The starting design was a 93-residue helical minibinder, modelled against a DUF3006 domain-containing protein from Planococcaceae. Its second and third helices lay along a helix near the target's C-terminus, while the loop leading into its second helix reached over the target's strands.

Target sequence: MYAAYFERLTDNNQALLLVEELQKQFHVDTSALPVGSKVGMWFSVGVEDDQLVSILLDEDKTQTMKQEIDDRMQRLQSKKTSRFKRN

Starting binder sequence: PLSVYEKLKEKSPLLRYQDLFIVFERFFDLLEEDGLDDIFEKYEDDFFEIIEKAYNNEFNEDSEKLLDKVLEDEIVYEKFFEAFEEAKEEFLQ

Structure prediction before any mutation:
Amino acid sequence: MYAAYFERLTDNNQALLLVEELQKQFHVDTSALPVGSKVGMWFSVGVEDDQLVSILLDEDKTQTMKQEIDDRMQRLQSKKTSRFKRN
Amino acid sequence: PLSVYEKLKEKSPLLRYQDLFIVFERFFDLLEEDGLDDIFEKYEDDFFEIIEKAYNNEFNEDSEKLLDKVLEDEIVYEKFFEAFEEAKEEFLQ
């Protein structure tokens, strides 16, 4: 099983899933995703013969990576004008 | 002619929009270290517009154009790509 990231929806209503461990991207119909799937969520995927054979929502990794992104955003926000600016 | 984002994808084909946070964090650190407060102040609003679009999963063609615009500044270009090369080690997470 590999970690996959839902990067964006394409024009043909397909989900672009990125699997960094395999250095591959996959296009899948949104109907193949678990209910409640959204851009920015993480999945656990099975891959056989360069095809996705299973797609499961990874709520724990989605939450962990969301926390990391929120922490980075908070650090970036702290560098706004008041940190560099001379009033 | 490749956009800045397309150039980044050429160097890191599985680049995620969220990886831009890592690049900008490094970039802001480099600006601070090099005493480039005037560059940060000049483009701050544009940088945070790009960052916020990526944060909200709303990065789009307008975001790419804005990124191209700010990197027309040679100092921004050099420091941003320096930050990108340093940040690449973190993209695997």

Binder residues F21, F28, F48, I51 and Y55 covered a nonpolar stripe formed by I69, M73 and L76 on the target helix. Around it, the binder's acidic E25, D29, E52 and E90 paired with the target's basic R72, R75, K79 and K80. Over the strands, binder L14 rested on target Q23 and K24, binder R16 formed a salt bridge with target E20, and binder Y17 lay against target E7. All structures and binding outcomes here were computed from models, and none was measured.

The first mutant, Y55→I, ranked about level with the starting design. On the binder's third helix, the tyrosine had contacted target I69, D70 and M73 and hydrogen-bonded to D70. Isoleucine gave up D70 but still covered the two nonpolar residues, while several contacts along the second helix rearranged. The hydrogen bond therefore seemed dispensable. The start remained the incumbent, the best design so far and the parent of the next mutant.

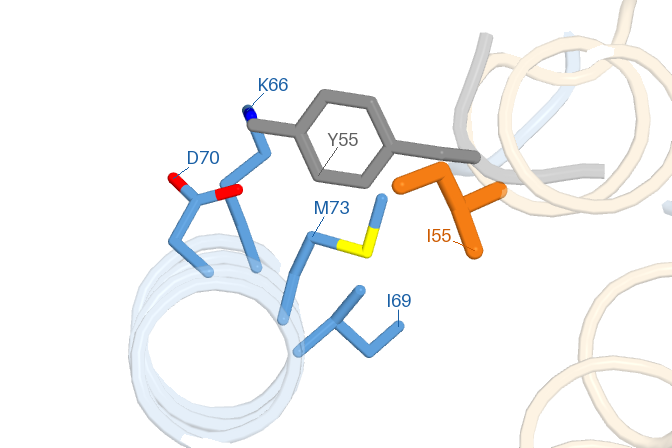
Y55→I beside target I69, D70 and M73, with the old side chain in gray, the new one in orange and target residues in blue. The close-ups each come from a single predicted structure, whose polar contacts are dashed; some don't hold up in repeat predictions, and the text doesn't count them.

Y17→F/E44→S left predicted binding essentially unchanged and was not kept. Phenylalanine still lay against target E7, though without the backbone hydrogen bond. On the third helix, the short serine lost the glutamate's hydrogen bonds to target T81 and only grazed K80. These polar contacts apparently mattered little here, unless a new contact between binder E25 and target L76 offset their loss.

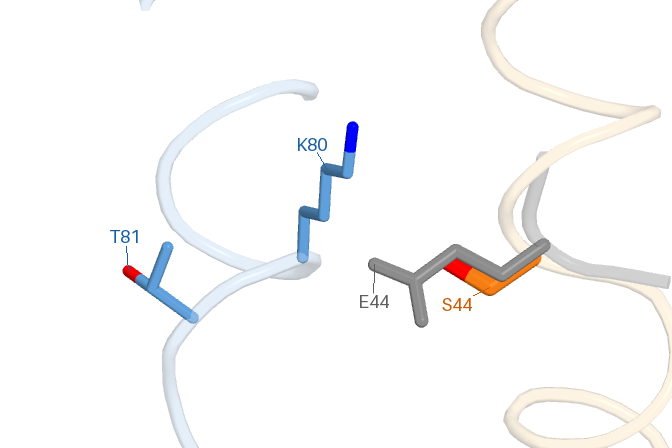
E44→S near target K80 and T81.

F24→V ranked worse than the incumbent. This second-helix phenylalanine had only brushed target L76, and valine made no lasting contact. Nearby, binder I22 and F28 lost their contacts with target R72 and K79, respectively, although other neighbours gained some. The large ring may have helped to position the helix for binding.

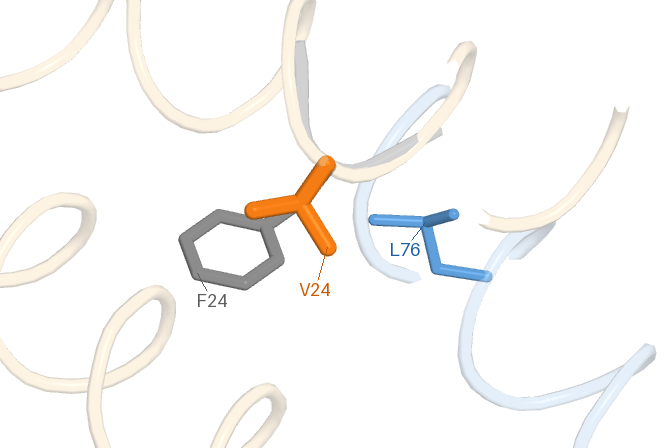
F24→V with target L76.

Y55→F/F91→V was predicted to impair binding severely. The substitutions removed the hydroxyl that had bonded to target D70 and shrank a residue in the binder's tail that had skimmed target E20. The mutant could not be placed reliably on the target, leaving no new contacts to interpret. Since isoleucine had been tolerated at position 55, a structural role for F91 was plausible, but neither substitution was tested alone.

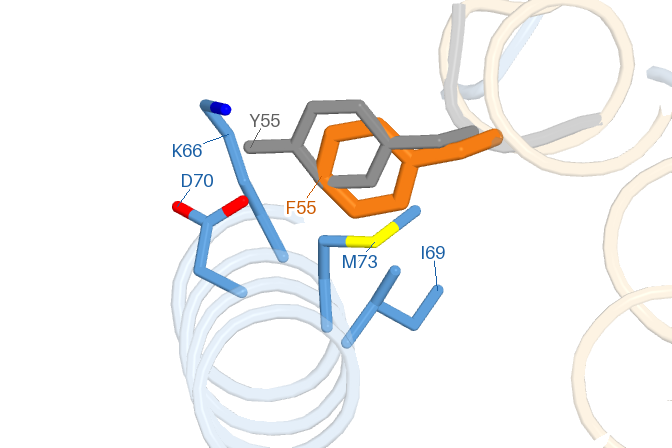
Y55→F near target I69, D70 and M73.

F21→L ranked far better and became the incumbent. From the second helix, phenylalanine had touched target I69 and R72. Leucine kept both and added M73 and L76, spanning the nonpolar stripe, although binder F40 lost contact with target K79. The smaller, branched side chain probably fitted between the turns of the target helix more closely than a rigid ring could.

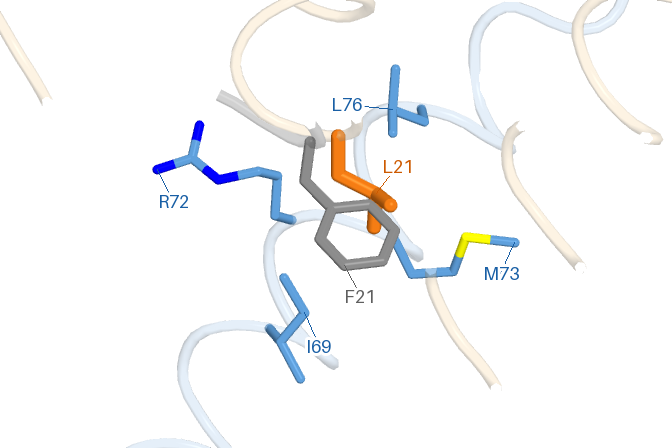
F21→L among target I69, R72, M73 and L76.

L21→K was predicted to destabilize the complex greatly. Whereas leucine had sat against target I69, R72, M73 and L76, the lysine mutant had no dependable modelled placement. The likely problem was a positive charge buried in the nonpolar stripe, next to the target's R72.

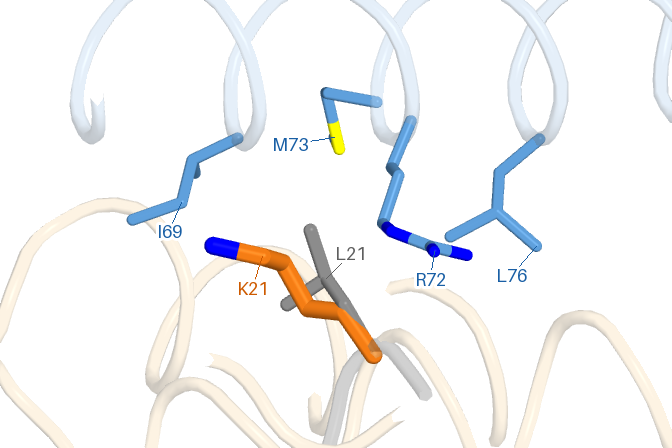
L21→K with target I69, R72, M73 and L76.

D34→E made no appreciable difference to the ranking, and the incumbent stood. Neither acid held a contact with the target from this second-helix position, so lengthening the side chain while keeping its charge presumably changed little at the interface.

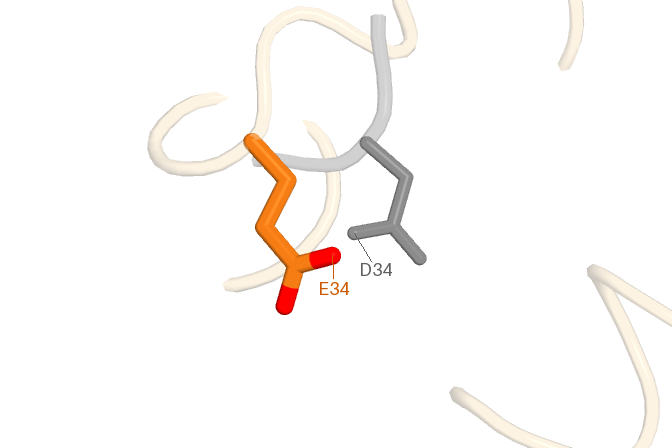
D34→E, with no target residue near enough to be shown.

With L14→R, the design ranked far worse. The loop leucine had rested on target L18 and Q23 in the incumbent, whereas arginine formed a salt bridge with target E20. Elsewhere, hydrogen bonds from binder Y17 to target E7 and from binder E44 to target T81 disappeared. The new charge pair seemingly could not make up for the lost packing and hydrogen bonds.

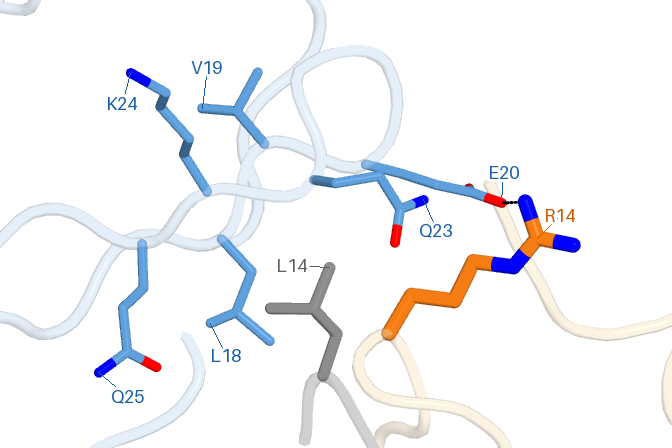
L14→R beside target L18, E20 and Q23.

L14→H/Y17→K was predicted to impair binding. Histidine kept target Q23 but lost L18, and lysine hardly reached target E7, with the backbone hydrogen bond gone. Binder L21 also slipped off target I69, while binder E32 gained a salt bridge to target K79. A more polar residue at position 14 was a reasonable suspect, although the pair did not separate the two effects.

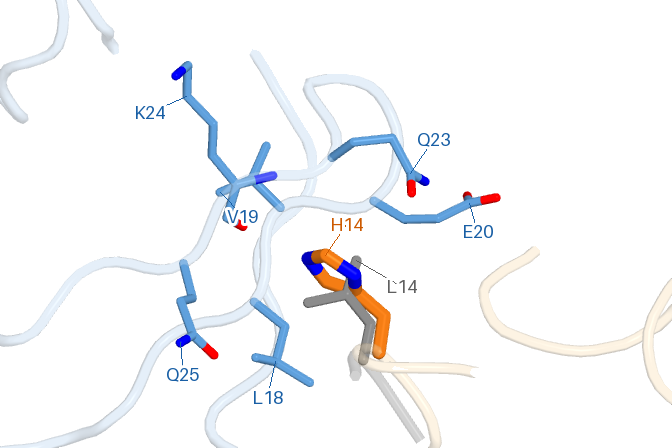
L14→H near target L18, E20 and Q23.

L14→E also ranked worse. Glutamate retained the contact with target Q23, lost L18 and brought its negative charge close to target E20. Repulsion may have contributed, but because arginine had also fared badly, the loss of a nonpolar side chain was the simpler shared explanation.

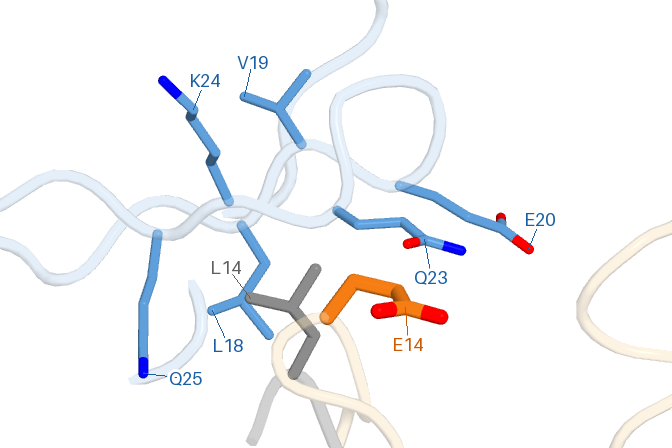
L14→E alongside target L18, E20 and Q23.

N57→F/L71→A was predicted to improve binding, and both substitutions joined L21 in the incumbent. In the loop after the third helix, asparagine had made only glancing contact with target Y5 and G40, whereas phenylalanine settled onto target V39 and G40. Position 71, on the fourth helix, had no stable target contact before or after. Binder R16 gained packing against target L18 and a salt bridge to E20, and binder Q93 gained a backbone hydrogen bond to target K61, while binder L21 lost target R72. The ring's cover of a small nonpolar patch was the most direct explanation, but an indirect effect of the alanine could not be excluded.

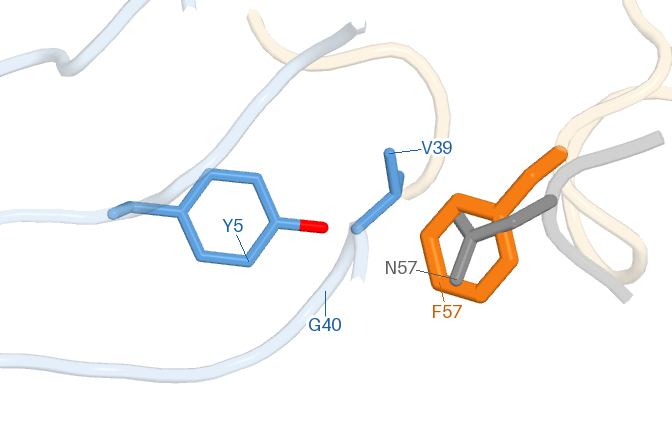
N57→F with target Y5, V39 and G40.

The reversion L21→F ranked far worse than the new incumbent. The ring still reached target I69 and L76 but traded M73 for R72, and binder R16 lost its salt bridge to target E20. Leucine had now outranked phenylalanine in two backgrounds, suggesting that this site selected for shape as well as nonpolar character.

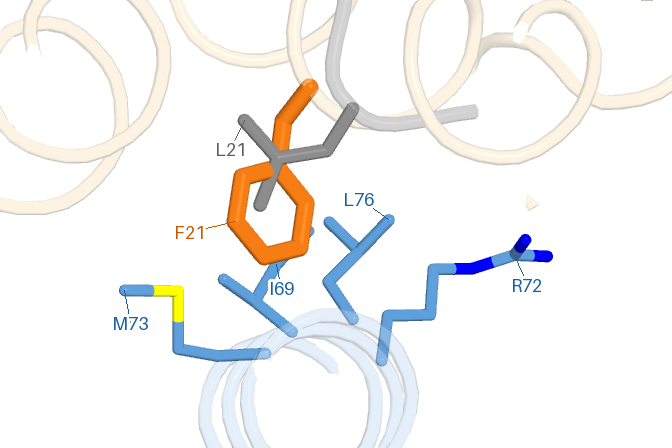
L21→F among target I69, R72, M73 and L76.

Y17→K, on its own, ranked about the same as the incumbent and was not adopted. Tyrosine had lain against target E7 and R8. Lysine preserved the backbone hydrogen bond to E7 and added a salt bridge with it, but also approached the positive R8. Binder R16 meanwhile lost its contacts with target L18 and E20, so the gains and losses may have cancelled.

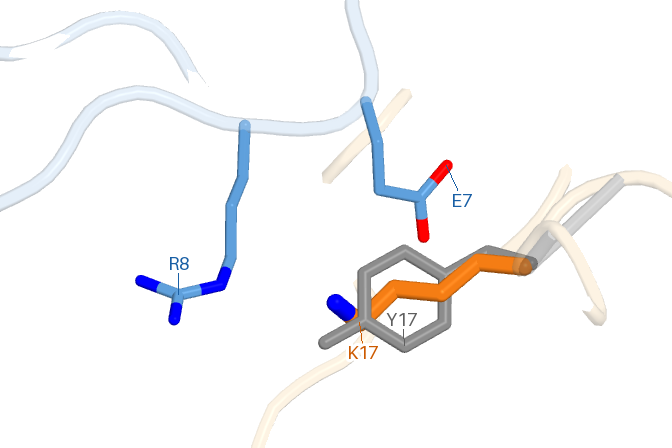
Y17→K beside target E7 and R8.

F40→Y/Q93→H was predicted to destabilize the complex sharply. Binder F40, on the third helix, had contacted target K79, and the terminal Q93 had touched target E20 and bonded to K61. Neither replacement kept a consistent contact. The binder shifted on the target, and its E44 no longer packed against target K80 and T81. Either substitution, or both, could have caused the movement.

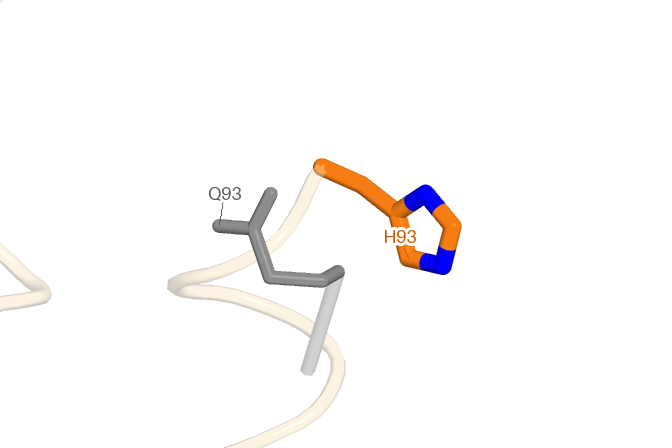
Q93→H, with the old binder superimposed on the new pose and no target residue close enough to draw.

F24→H/F28→P likewise ranked far worse. Histidine made fuller contact with target L76 than F24 had, but proline lost the hold of F28 on target L76 and K79. The binder moved, and its D29 and E52 lost their salt bridges to target K79 and K80. Proline lacks the backbone hydrogen that helical bonding needs and may have distorted the second helix, though the histidine's share of the damage remained unknown.

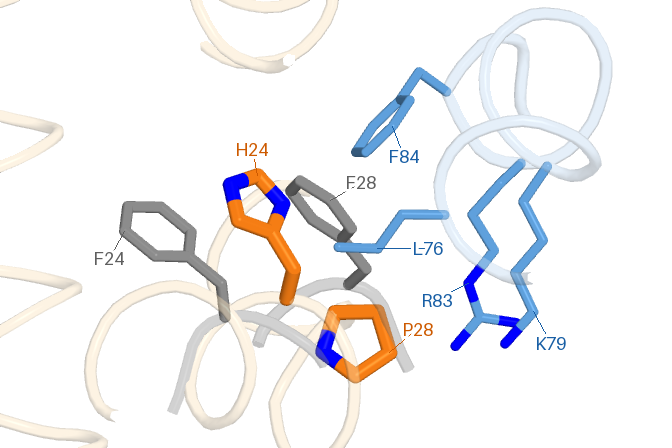
F24→H/F28→P near target L76, K79, R83 and F84.

L14→E, repeated on the incumbent carrying F57 and A71, was predicted to impair binding heavily. Here leucine had contacted target E20, Q23 and Q25, while glutamate retained only E20, itself an acid. Binder R16 also came away from target L18. The result reinforced the inference that this loop needed leucine's nonpolar bulk against the strands.

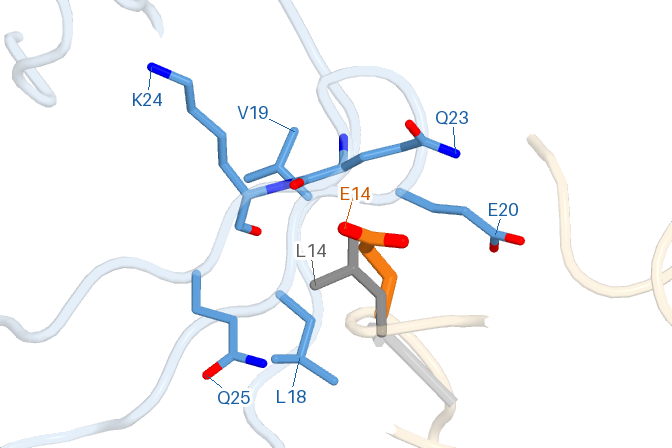
L14→E with target E20, Q23 and Q25.

L92→K was roughly neutral for predicted binding and was not carried forward. The tail leucine had lain on target W42 and M65, whereas lysine merely brushed target E20. Binder Q93 picked up target W42 while losing its bond to K61, and binder R16 lost its salt bridge. The tail appeared able to rearrange at little cost.

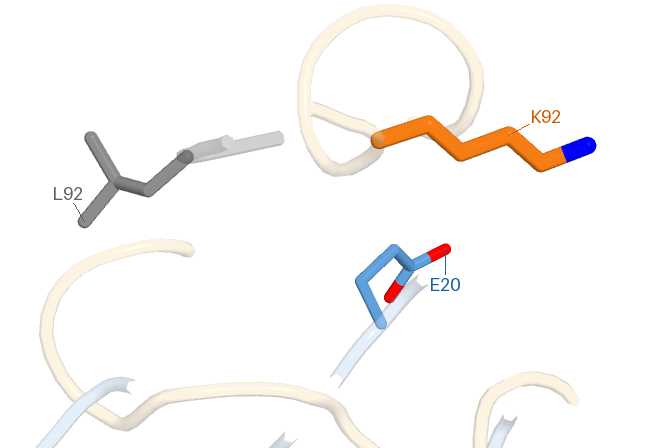
L92→K near target E20, with the old binder superimposed on the new pose.

Y17→R ranked better and replaced the incumbent. At the start of the second helix, arginine kept the backbone hydrogen bond to target E7 and added both a salt bridge to its side chain and a hydrogen bond to its backbone. Binder R16 lost contact with target L18. Since lysine had brought no gain, charge alone was an unlikely cause. Arginine's broader hydrogen-bonding group probably engaged E7 more fully, and it avoided lysine's close approach to target R8.

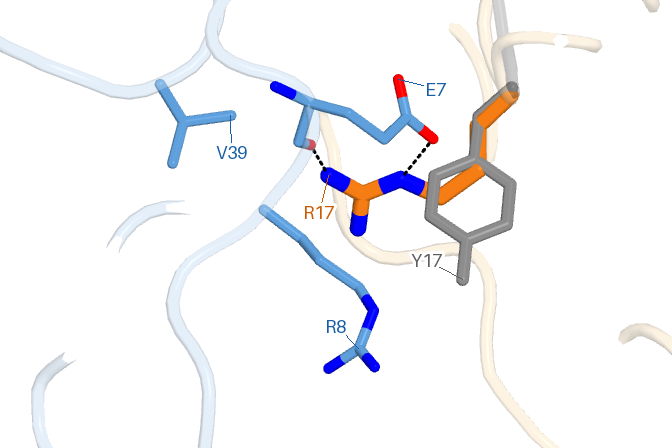
Y17→R with target E7, R8 and V39.

The best design of the series was therefore Y17→R/F21→L/N57→F/L71→A. It ranked far better than the start, and its interface was predicted with confidence.

Final binder sequence: PLSVYEKLKEKSPLLRRQDLLIVFERFFDLLEEDGLDDIFEKYEDDFFEIIEKAYNFEFNEDSEKLLDKVAEDEIVYEKFFEAFEEAKEEFLQ

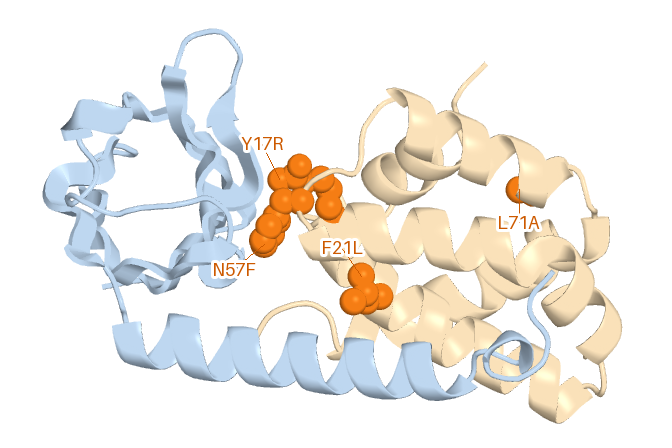
The whole final complex, with the target in pale blue, the binder in pale orange and side chains that differ from the start as orange spheres.

The predictions favored a binder that covered the target's I69, M73 and L76 with well-fitted nonpolar side chains, above all leucine at position 21, supported by F28, F48, I51 and tyrosine or isoleucine at 55. The binder's acids at 25, 29, 52 and 90 complemented the basic rim of that helix, though they were never varied. Over the strands, the models preferred leucine at binder position 14 and arginine at 17, facing target E7. Phenylalanine at 57, against target V39 and G40, was favored in combination with alanine at 71.

The predictions argued against lysine or phenylalanine at binder position 21, either charge at 14, and shrinking F24 to valine. Proline at 28 and substitutions at F40, F91 and Q93 also warranted caution, although each ranked poorly only as part of a pair. A new salt bridge did not by itself improve predicted binding, and the largest modelled gain came from the fit of a nonpolar side chain against the target helix.